# Designing a minibinder against a Rhizobium tautomerase family protein

The target is a tautomerase family protein from Rhizobium, and the sequence used here may be a single domain of it. The site lies mainly on two helical stretches, where alanines, leucines and a phenylalanine sit among charged side chains. All structures and binding effects described here are inferred by computation, and none has been measured.

Target sequence: MPLYNIMTRANSLSSETKAALAAELTAFHSRFADVPTKWVHIVFLDYAADSGFSNGSPSPTVTLTLLIRSGRSAEYKRQLLAKIWELLQAATNAPDEEIVISLQEGDASNAMEMGKILPDVAAR

Starting binder, 94 residues: HELSAEEAAEVLIARLEELLTSPEGEEAVRRLKEAIEAGDVAAVREYAAQVIEELHKAPPTSDSLRIAFFLRVFLRSGSTSQEAVNEMLRKAVQ

The two are predicted to dock like this:
């Protein structure tokens, strides 16, 4: 962790934009959380043109799910979400009503990376 | 209202000067400004990469994240055209 899943309508983001967004999210998150960049993983998932809905209508809906280790303060998480929002909006140029970001927390003991169970976070 | 490339460059440089106050950051911004003014696209690419590195060292803001993102899109495009520089400038300051 951090683990990002970013879902957008097929063909809405170029491969160059995905690469730039992944690089900038990785750099930001690594510095913000004080974690090595090798712990940051990002997957883009394209969905079919007829599979996105917002407000009950077809939409090029943008979703981002982020899984982090539990133990960060509410203020830390609020600031994290705000900065991720800025990057995602810049990359997609989508209006606010078409973007949703979900932050999920899990125990470090339930996660394994690079062949090892993750250590607990420092309290903030 | 769409900014001219010259207006966008002025806005970008002013924001970068505000965001990057270390000696290394100030040098990177000065070199980027000179490259833009000279129309030297290869130098723009070189110093844009240095500006991104310095932005990653500074506290993140809405402006710093947006600027770093659009500089990186420009770099990944591989373009050597003045039109690509102009597009990057306009997007970075919107």
């Amino acid at each position: 962790m951090p683990l990002y899943n970013i879902m957008t309508r097929a063909n809405s983001l170029s491969s160059e934009t995905k690469a730039a967004l992944a690089a900038e999210l990785t750099a930001f998150h690594s510095r913000f959380a004080d974690v090595p960049t090798k712990w940051v993983h990002i997957v883009f998932l394209d969905y079919a043109a007829d599979s996105g809905f917002s407000n009950g209508s077809p939409s090029p809906t943008v979703t981002l799910t982020l899984l982090i280790r539990s133990g960060r303060s509410a203020e830390y998480k609020r600031q994290l979400l705000a900065k991720i929002w800025e990057l995602l909006q810049a990359a997609t140029n989508a209006p606010d009503e078409e973007i949703v970001i979900s932050l999920q927390e899990g125990d470090a003991s339930n996660a394994m990376e690079m062949g090892k169970i993750l250590p607990d976070v420092a309290a903030r | 209202h769409e900014l001219s490339a010259e207006e966008a460059a002025e806005v970008l440089i002013a924001r970068l000067e505000e965001l990057l106050t270390s000696p290394e950051g100030e040098e990177a911004v000065r070199r980027l400004k000179e490259a833009i003014e000279a129309g030297d696209v290869a130098a723009v690419r070189e110093y844009a990469a240095q500006v991104i590195e310095e932005l990653h060292k500074a506290p993140p803001t809405s402006d710093s994240l947006r600027i770093a993102f659009f500089l990186r899109v420009f770099l990944r495009s591989g373009s050597t055209s003045q039109e690509a520089v102009n597009e990057m400038l306009r997007k970075a300051v919107q």

The binder meets the site through the end of helix 3, a loop and helix 4. Below, positions 56 to 76 always belong to the binder, and all other numbered residues to the target. Each step edits the parent sequence, meaning the best design so far, and is compared with it.

## Binder helix 4 and its approach

Step 1 is F70L/R72E/R76Q. In the parent, F70 rests on target A90, R72 lies across A20 and A23 and forms a salt bridge with E24, and R76 covers A19 and A20. The variant scores far below the parent. L70 has no steady contact, Q76 extends to E16, and E72 brings a negative charge close to target E24. Repulsion is a plausible cause, though the three edits cannot be separated.

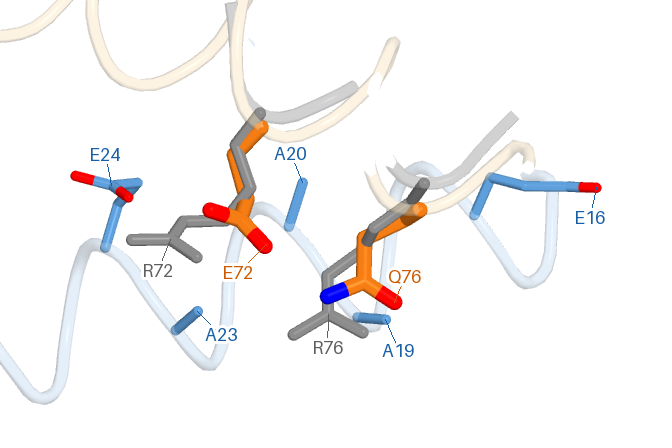
R72E and R76Q near target E16, A19, A20, A23 and E24, with old side chains in gray, new ones in orange and target residues in blue. Dashes in these pictures mark polar contacts in a single prediction; a bond that most other predictions lack is treated as absent in the text.

Step 2, P60E/R66F/R72F, replaces the loop proline on target F28, an arginine that grazes A90, and the arginine paired with E24. Computed binding goes down sharply. The variant has no reliable placement on the target, so there are no contacts to explain the loss.

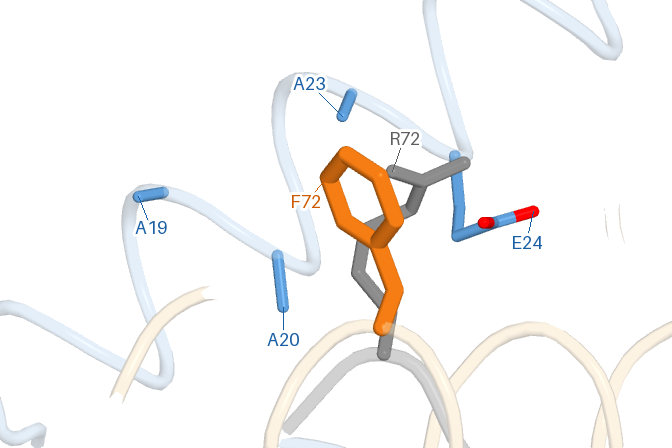
R72F with target A19, A20, A23 and E24.

Step 3 makes P60L/R72D/V73Q, changing the same partners of target F28 and E24, plus a valine that just reaches A20. This is predicted to weaken binding greatly. L60 still meets F28 and Q73 hydrogen-bonds to T17, but D72 sits near E24. As in step 1, like charges may be responsible.

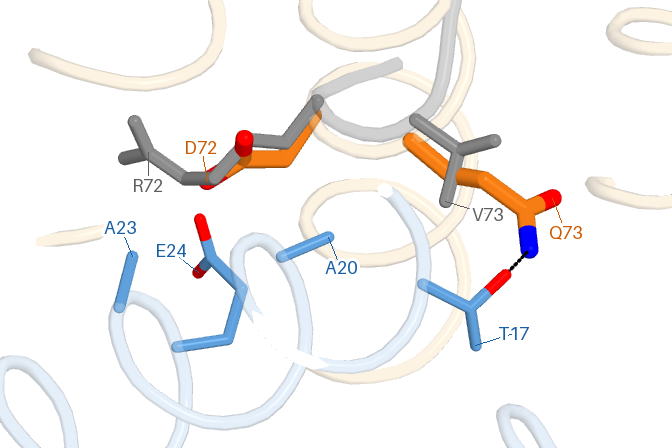
R72D and V73Q beside target T17, A20, A23 and E24.

Step 4 is K57R/S62Y/V73I. K57 has a backbone hydrogen bond with target R31, S62 hydrogen-bonds to E86, and V73 brushes A20. The set is predicted to be very harmful. No dependable complex emerges, so the cause remains open.

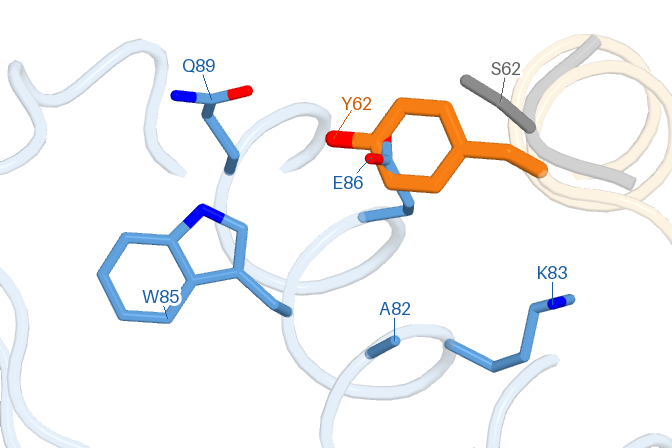
S62Y, laid onto the parent's pose, with target A82, K83, W85, E86 and Q89.

In step 5, K57L/P60I/L65M alters the backbone link to target R31, the proline on F28, and the leucine nestled among F28, K83 and L87. The combination is predicted to be harmless, though no gain, and the parent stays. L57 only skims R31, I60 touches F28 and R31, and M65 keeps the leucine's partners while adding E86. Flexible, hydrophobic methionine seems able to stand in for leucine, at least alongside these edits.

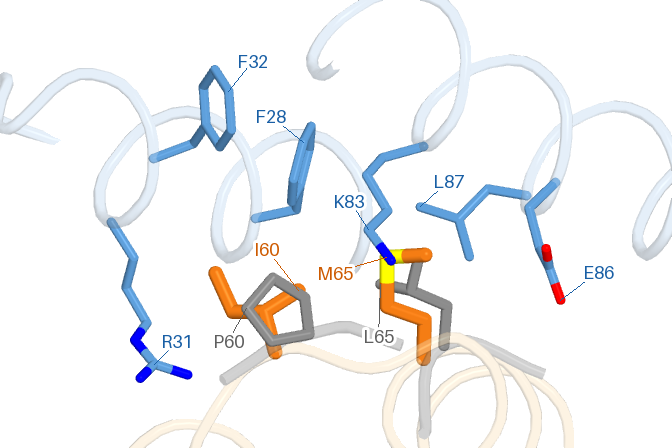
L65M and P60I among target F28, R31, F32, K83, E86 and L87.

Step 6 is R66Y/A68L/R76V. R66 and A68 have only marginal contact with target A90 and E24 respectively, while R76 lies over A19 and A20. The result scores well below the parent. Y66 now rests on A90 and L68 on E24, whereas V76 leaves the alanines for E16. Lost cover of the alanines or bulk beside E24 could each contribute.

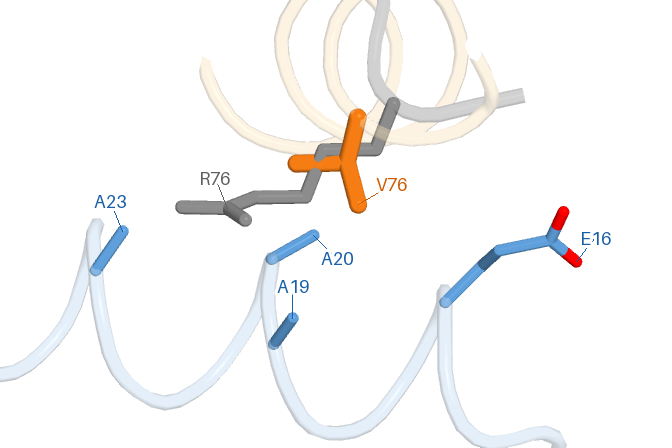
R76V with target E16, A19, A20 and A23.

## The middle of binder helix 4

Step 7 is the single edit A68K, at the alanine on the fringe of target E24. It is predicted to impair binding severely. Lysine might seem a natural partner for glutamate, but the variant finds no convincing position on the target. There may be too little room for a long side chain, though no contacts are available to confirm this.

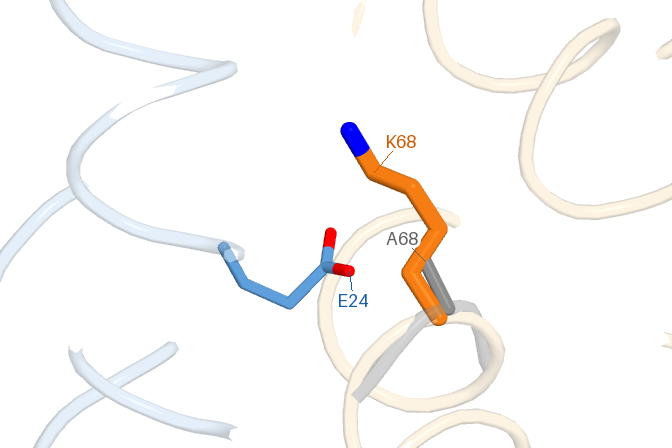
A68K, laid onto the parent's pose, next to target E24.

Step 8, F69V, changes the ring that spans target A20, L21, A90 and A91. Computed binding drops steeply. V69 touches only E24 and A91, and binder L65 loses F28. Valine is probably too short to bridge the two target helices, and it also favors helical structure less.

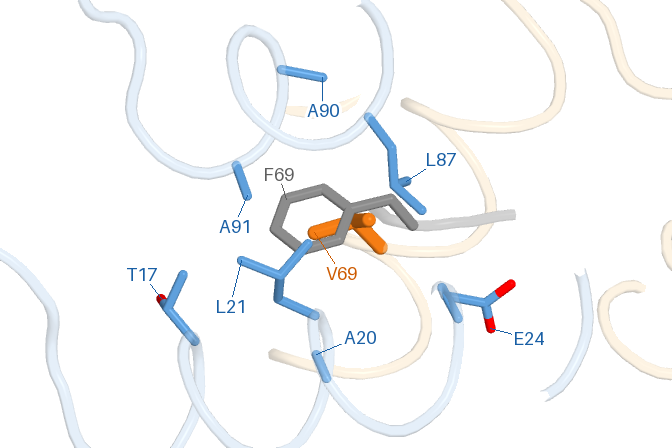
F69V among target T17, A20, L21, E24, L87, A90 and A91.

Step 9 is R72H, at the arginine that covers target A20 and A23 and pairs with E24. The edit is predicted to improve binding, and it enters the parent sequence. H72 stays on A20 and hydrogen-bonds to E24, and binder H56 now lies against E24 too. A salt bridge is evidently dispensable here. The compact ring may satisfy the carboxylate with less flexibility to give up than arginine.

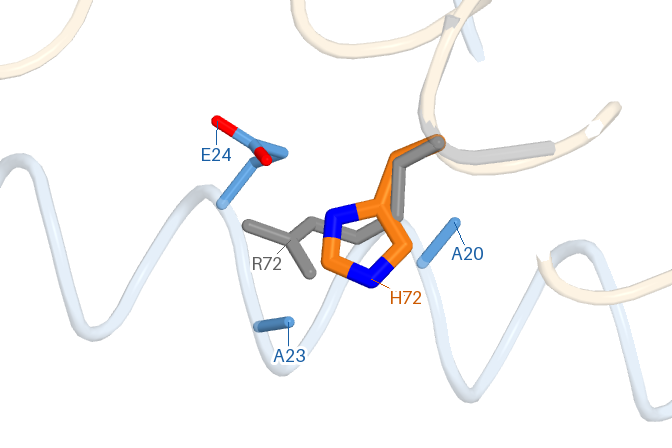
R72H beside target A20, A23 and E24.

Step 10, L65F, puts a ring in place of the leucine between target F28, K83 and L87. This is predicted to weaken binding substantially. F65 retains F28 and K83 but loses L87. Binder S62 stops packing against E86, and F69 and F70 leave A90, suggesting that the rigid ring props helix 4 away from that target helix.

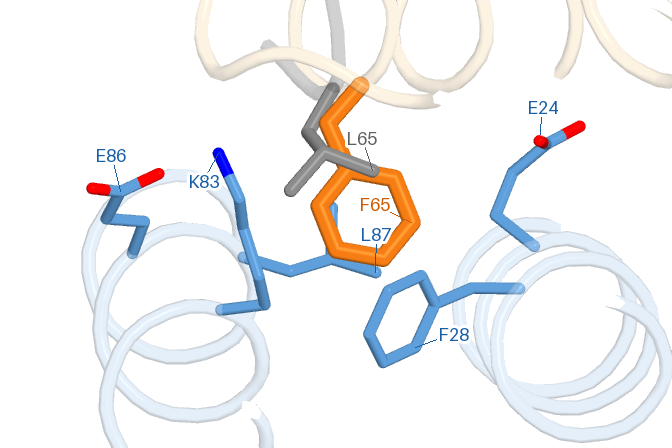
L65F with target E24, F28, K83, E86 and L87.

## The binder loop and its flanks

Step 11 makes P60D, at the proline resting on target F28. It is predicted to be helpful and joins R72H in the parent sequence. D60 keeps F28 and adds a salt bridge to R31. Nearby, binder H56 shifts its packing from E24 and A27 to R31, and A58 gives up a backbone hydrogen bond with R31. The charge pair may help, as may a loop freed from proline's constraint.

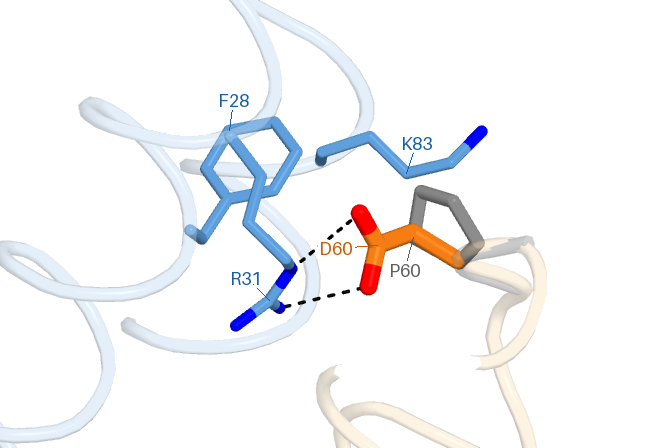
P60D near target F28, R31 and K83.

Step 12, D60M, replaces that aspartate, which touches target F28 and pairs with R31. The variant scores about level with the parent, so D60 stays. M60 lies against F28, R31 and F32, and the backbone bond from binder A58 to R31 returns. These contacts apparently make up for the salt bridge, so position 60 need not be charged.

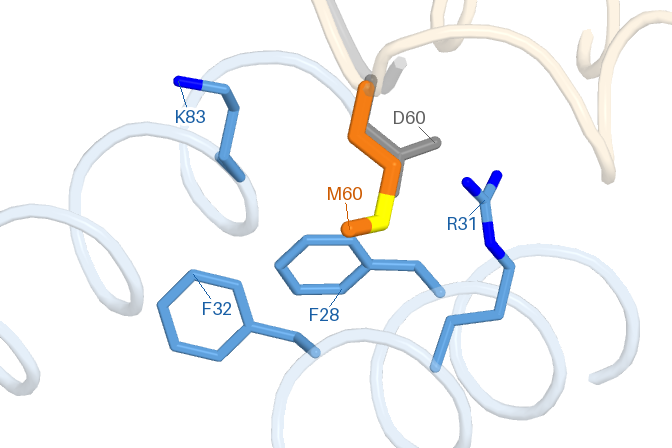
D60M with target F28, R31, F32 and K83.

Step 13 is S62H/L65I/H72V. S62 sits against target E86, L65 against F28, K83 and L87, and H72 against A20 and E24, with a hydrogen bond to the latter. Computed binding goes down by a wide margin. H62 hydrogen-bonds to E86, but I65 loses F28 and V72 can offer E24 no hydrogen bond. Either loss could matter, and this step does not distinguish them.

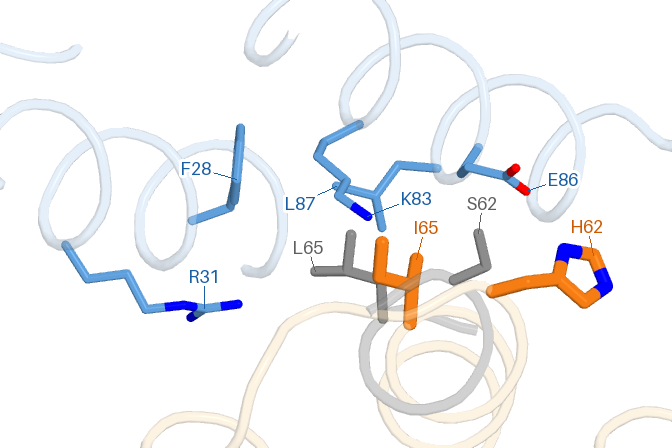
L65I and S62H among target F28, R31, K83, E86 and L87.

Step 14 brings H56R to helix 3, where the histidine hydrogen-bonds to target E24 and meets R31 through both packing and a backbone bond. It is predicted to impair binding. R56 forms a salt bridge with E24 and lies on A27 and R31, but the backbone bond is gone and binder V73 leaves A20. As at position 72, histidine seems to suit E24 better than arginine, and here a positive charge near R31 may add a cost.

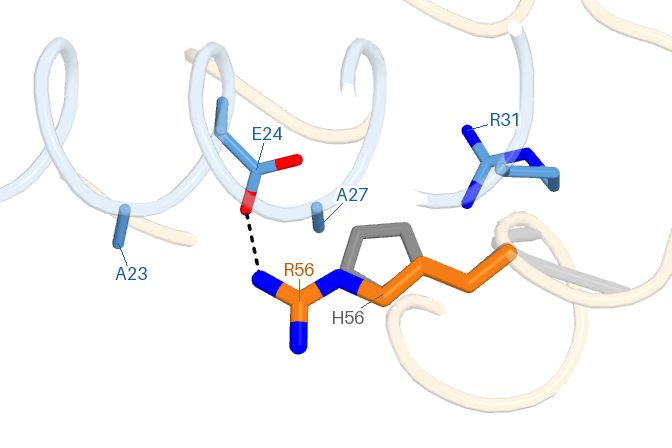
H56R beside target A23, E24, A27 and R31.

Step 15, L65S, makes the residue among target F28, K83 and L87 small and polar. It scores far below the parent. S65 hydrogen-bonds to K83 but abandons the leucine's packing, and binder D60 loses its salt bridge to R31. A polar contact seems poor compensation for an unfilled hydrophobic pocket.

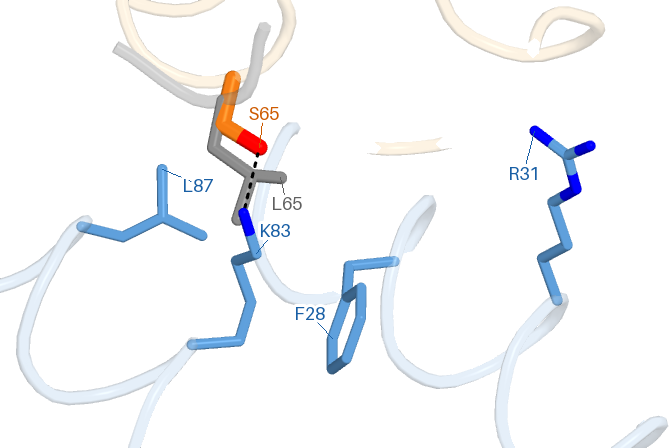
L65S with target F28, R31, K83 and L87.

Step 16, L65V, puts a shorter hydrophobic residue against the same target F28, K83 and L87. The edit is predicted to be very harmful. V65 keeps K83 and L87 but falls short of F28. Taken with the other variants, this suggests that position 65 must reach both F28 and L87, as only leucine and methionine do among those tried.

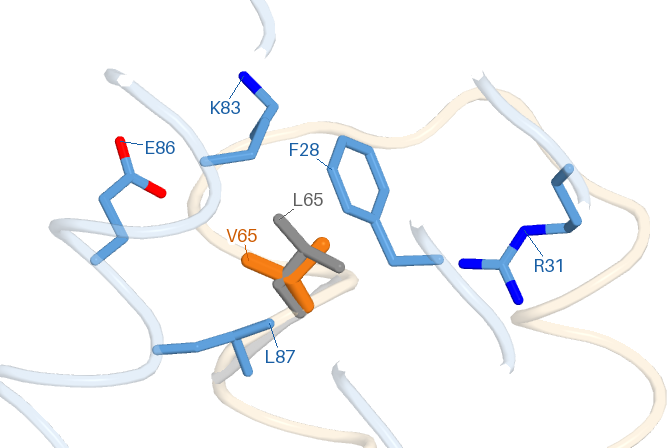
L65V among target F28, R31, K83, E86 and L87.

## Binder helix 4 over the target's alanines

Step 17 is F69L/F70H/R76L. In the current parent, F69 touches target A20, L21, L87, A90 and A91, F70 rests on A90, and R76 meets E16 and A19. Together the edits are predicted to strengthen binding, and all are kept. L69 loses L87 but still spans both target helices, which valine did not. H70 only grazes A90, L76 covers A20 as well as E16 and A19, and binder R66 gains a salt bridge to E86 and a hydrogen bond to its backbone. Leucine plausibly suits both the helix and the alanine surface, but no single edit can take the credit.

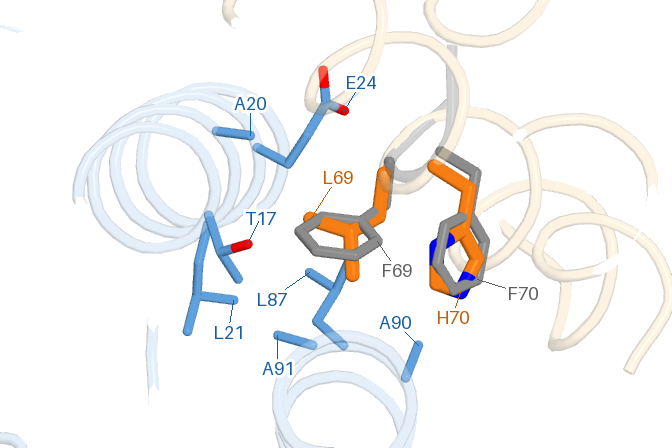
F69L and F70H with target T17, A20, L21, E24, L87, A90 and A91.

## What this target wants from a binder

The best design carries P60D/F69L/F70H/R72H/R76L. It scores far above the starting binder, and its interface is predicted with confidence.

Final sequence: HELSAEEAAEVLIARLEELLTSPEGEEAVRRLKEAIEAGDVAAVREYAAQVIEELHKAPDTSDSLRIALHLHVFLLSGSTSQEAVNEMLRKAVQ

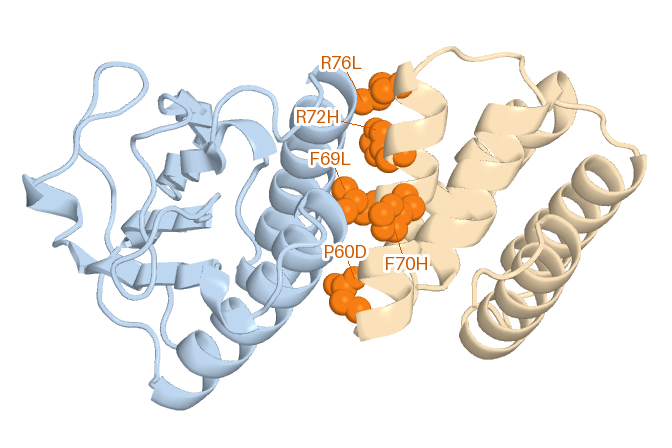
The whole final complex, with the target pale blue, the binder pale orange and side chains that differ from the start as orange spheres.

The predictions favor a hydrophobic center at binder positions 65 and 69. Position 65 wants leucine, or possibly methionine, reaching target F28 and L87. Position 69 wants enough length to bridge A20 and L21 to A90 and A91, which leucine and phenylalanine both provide. V73 and L76 extend this cover toward A19 and E16, though neither was tested alone.

Around that center, the predictions favor histidine over arginine at 56 and 72, each hydrogen-bonding to target E24. Position 60 does about equally well with aspartate pairing with R31 or methionine lying across F28, R31 and F32. S62 and R66 supply polar contacts to E86, with R66 also reaching Q89, although their separate contributions are unknown.

The predictions argue against serine, valine or phenylalanine at 65, valine at 69 and lysine at 68. Acidic residues at 72, facing target E24, also look unfavorable, though they were tried only alongside other edits.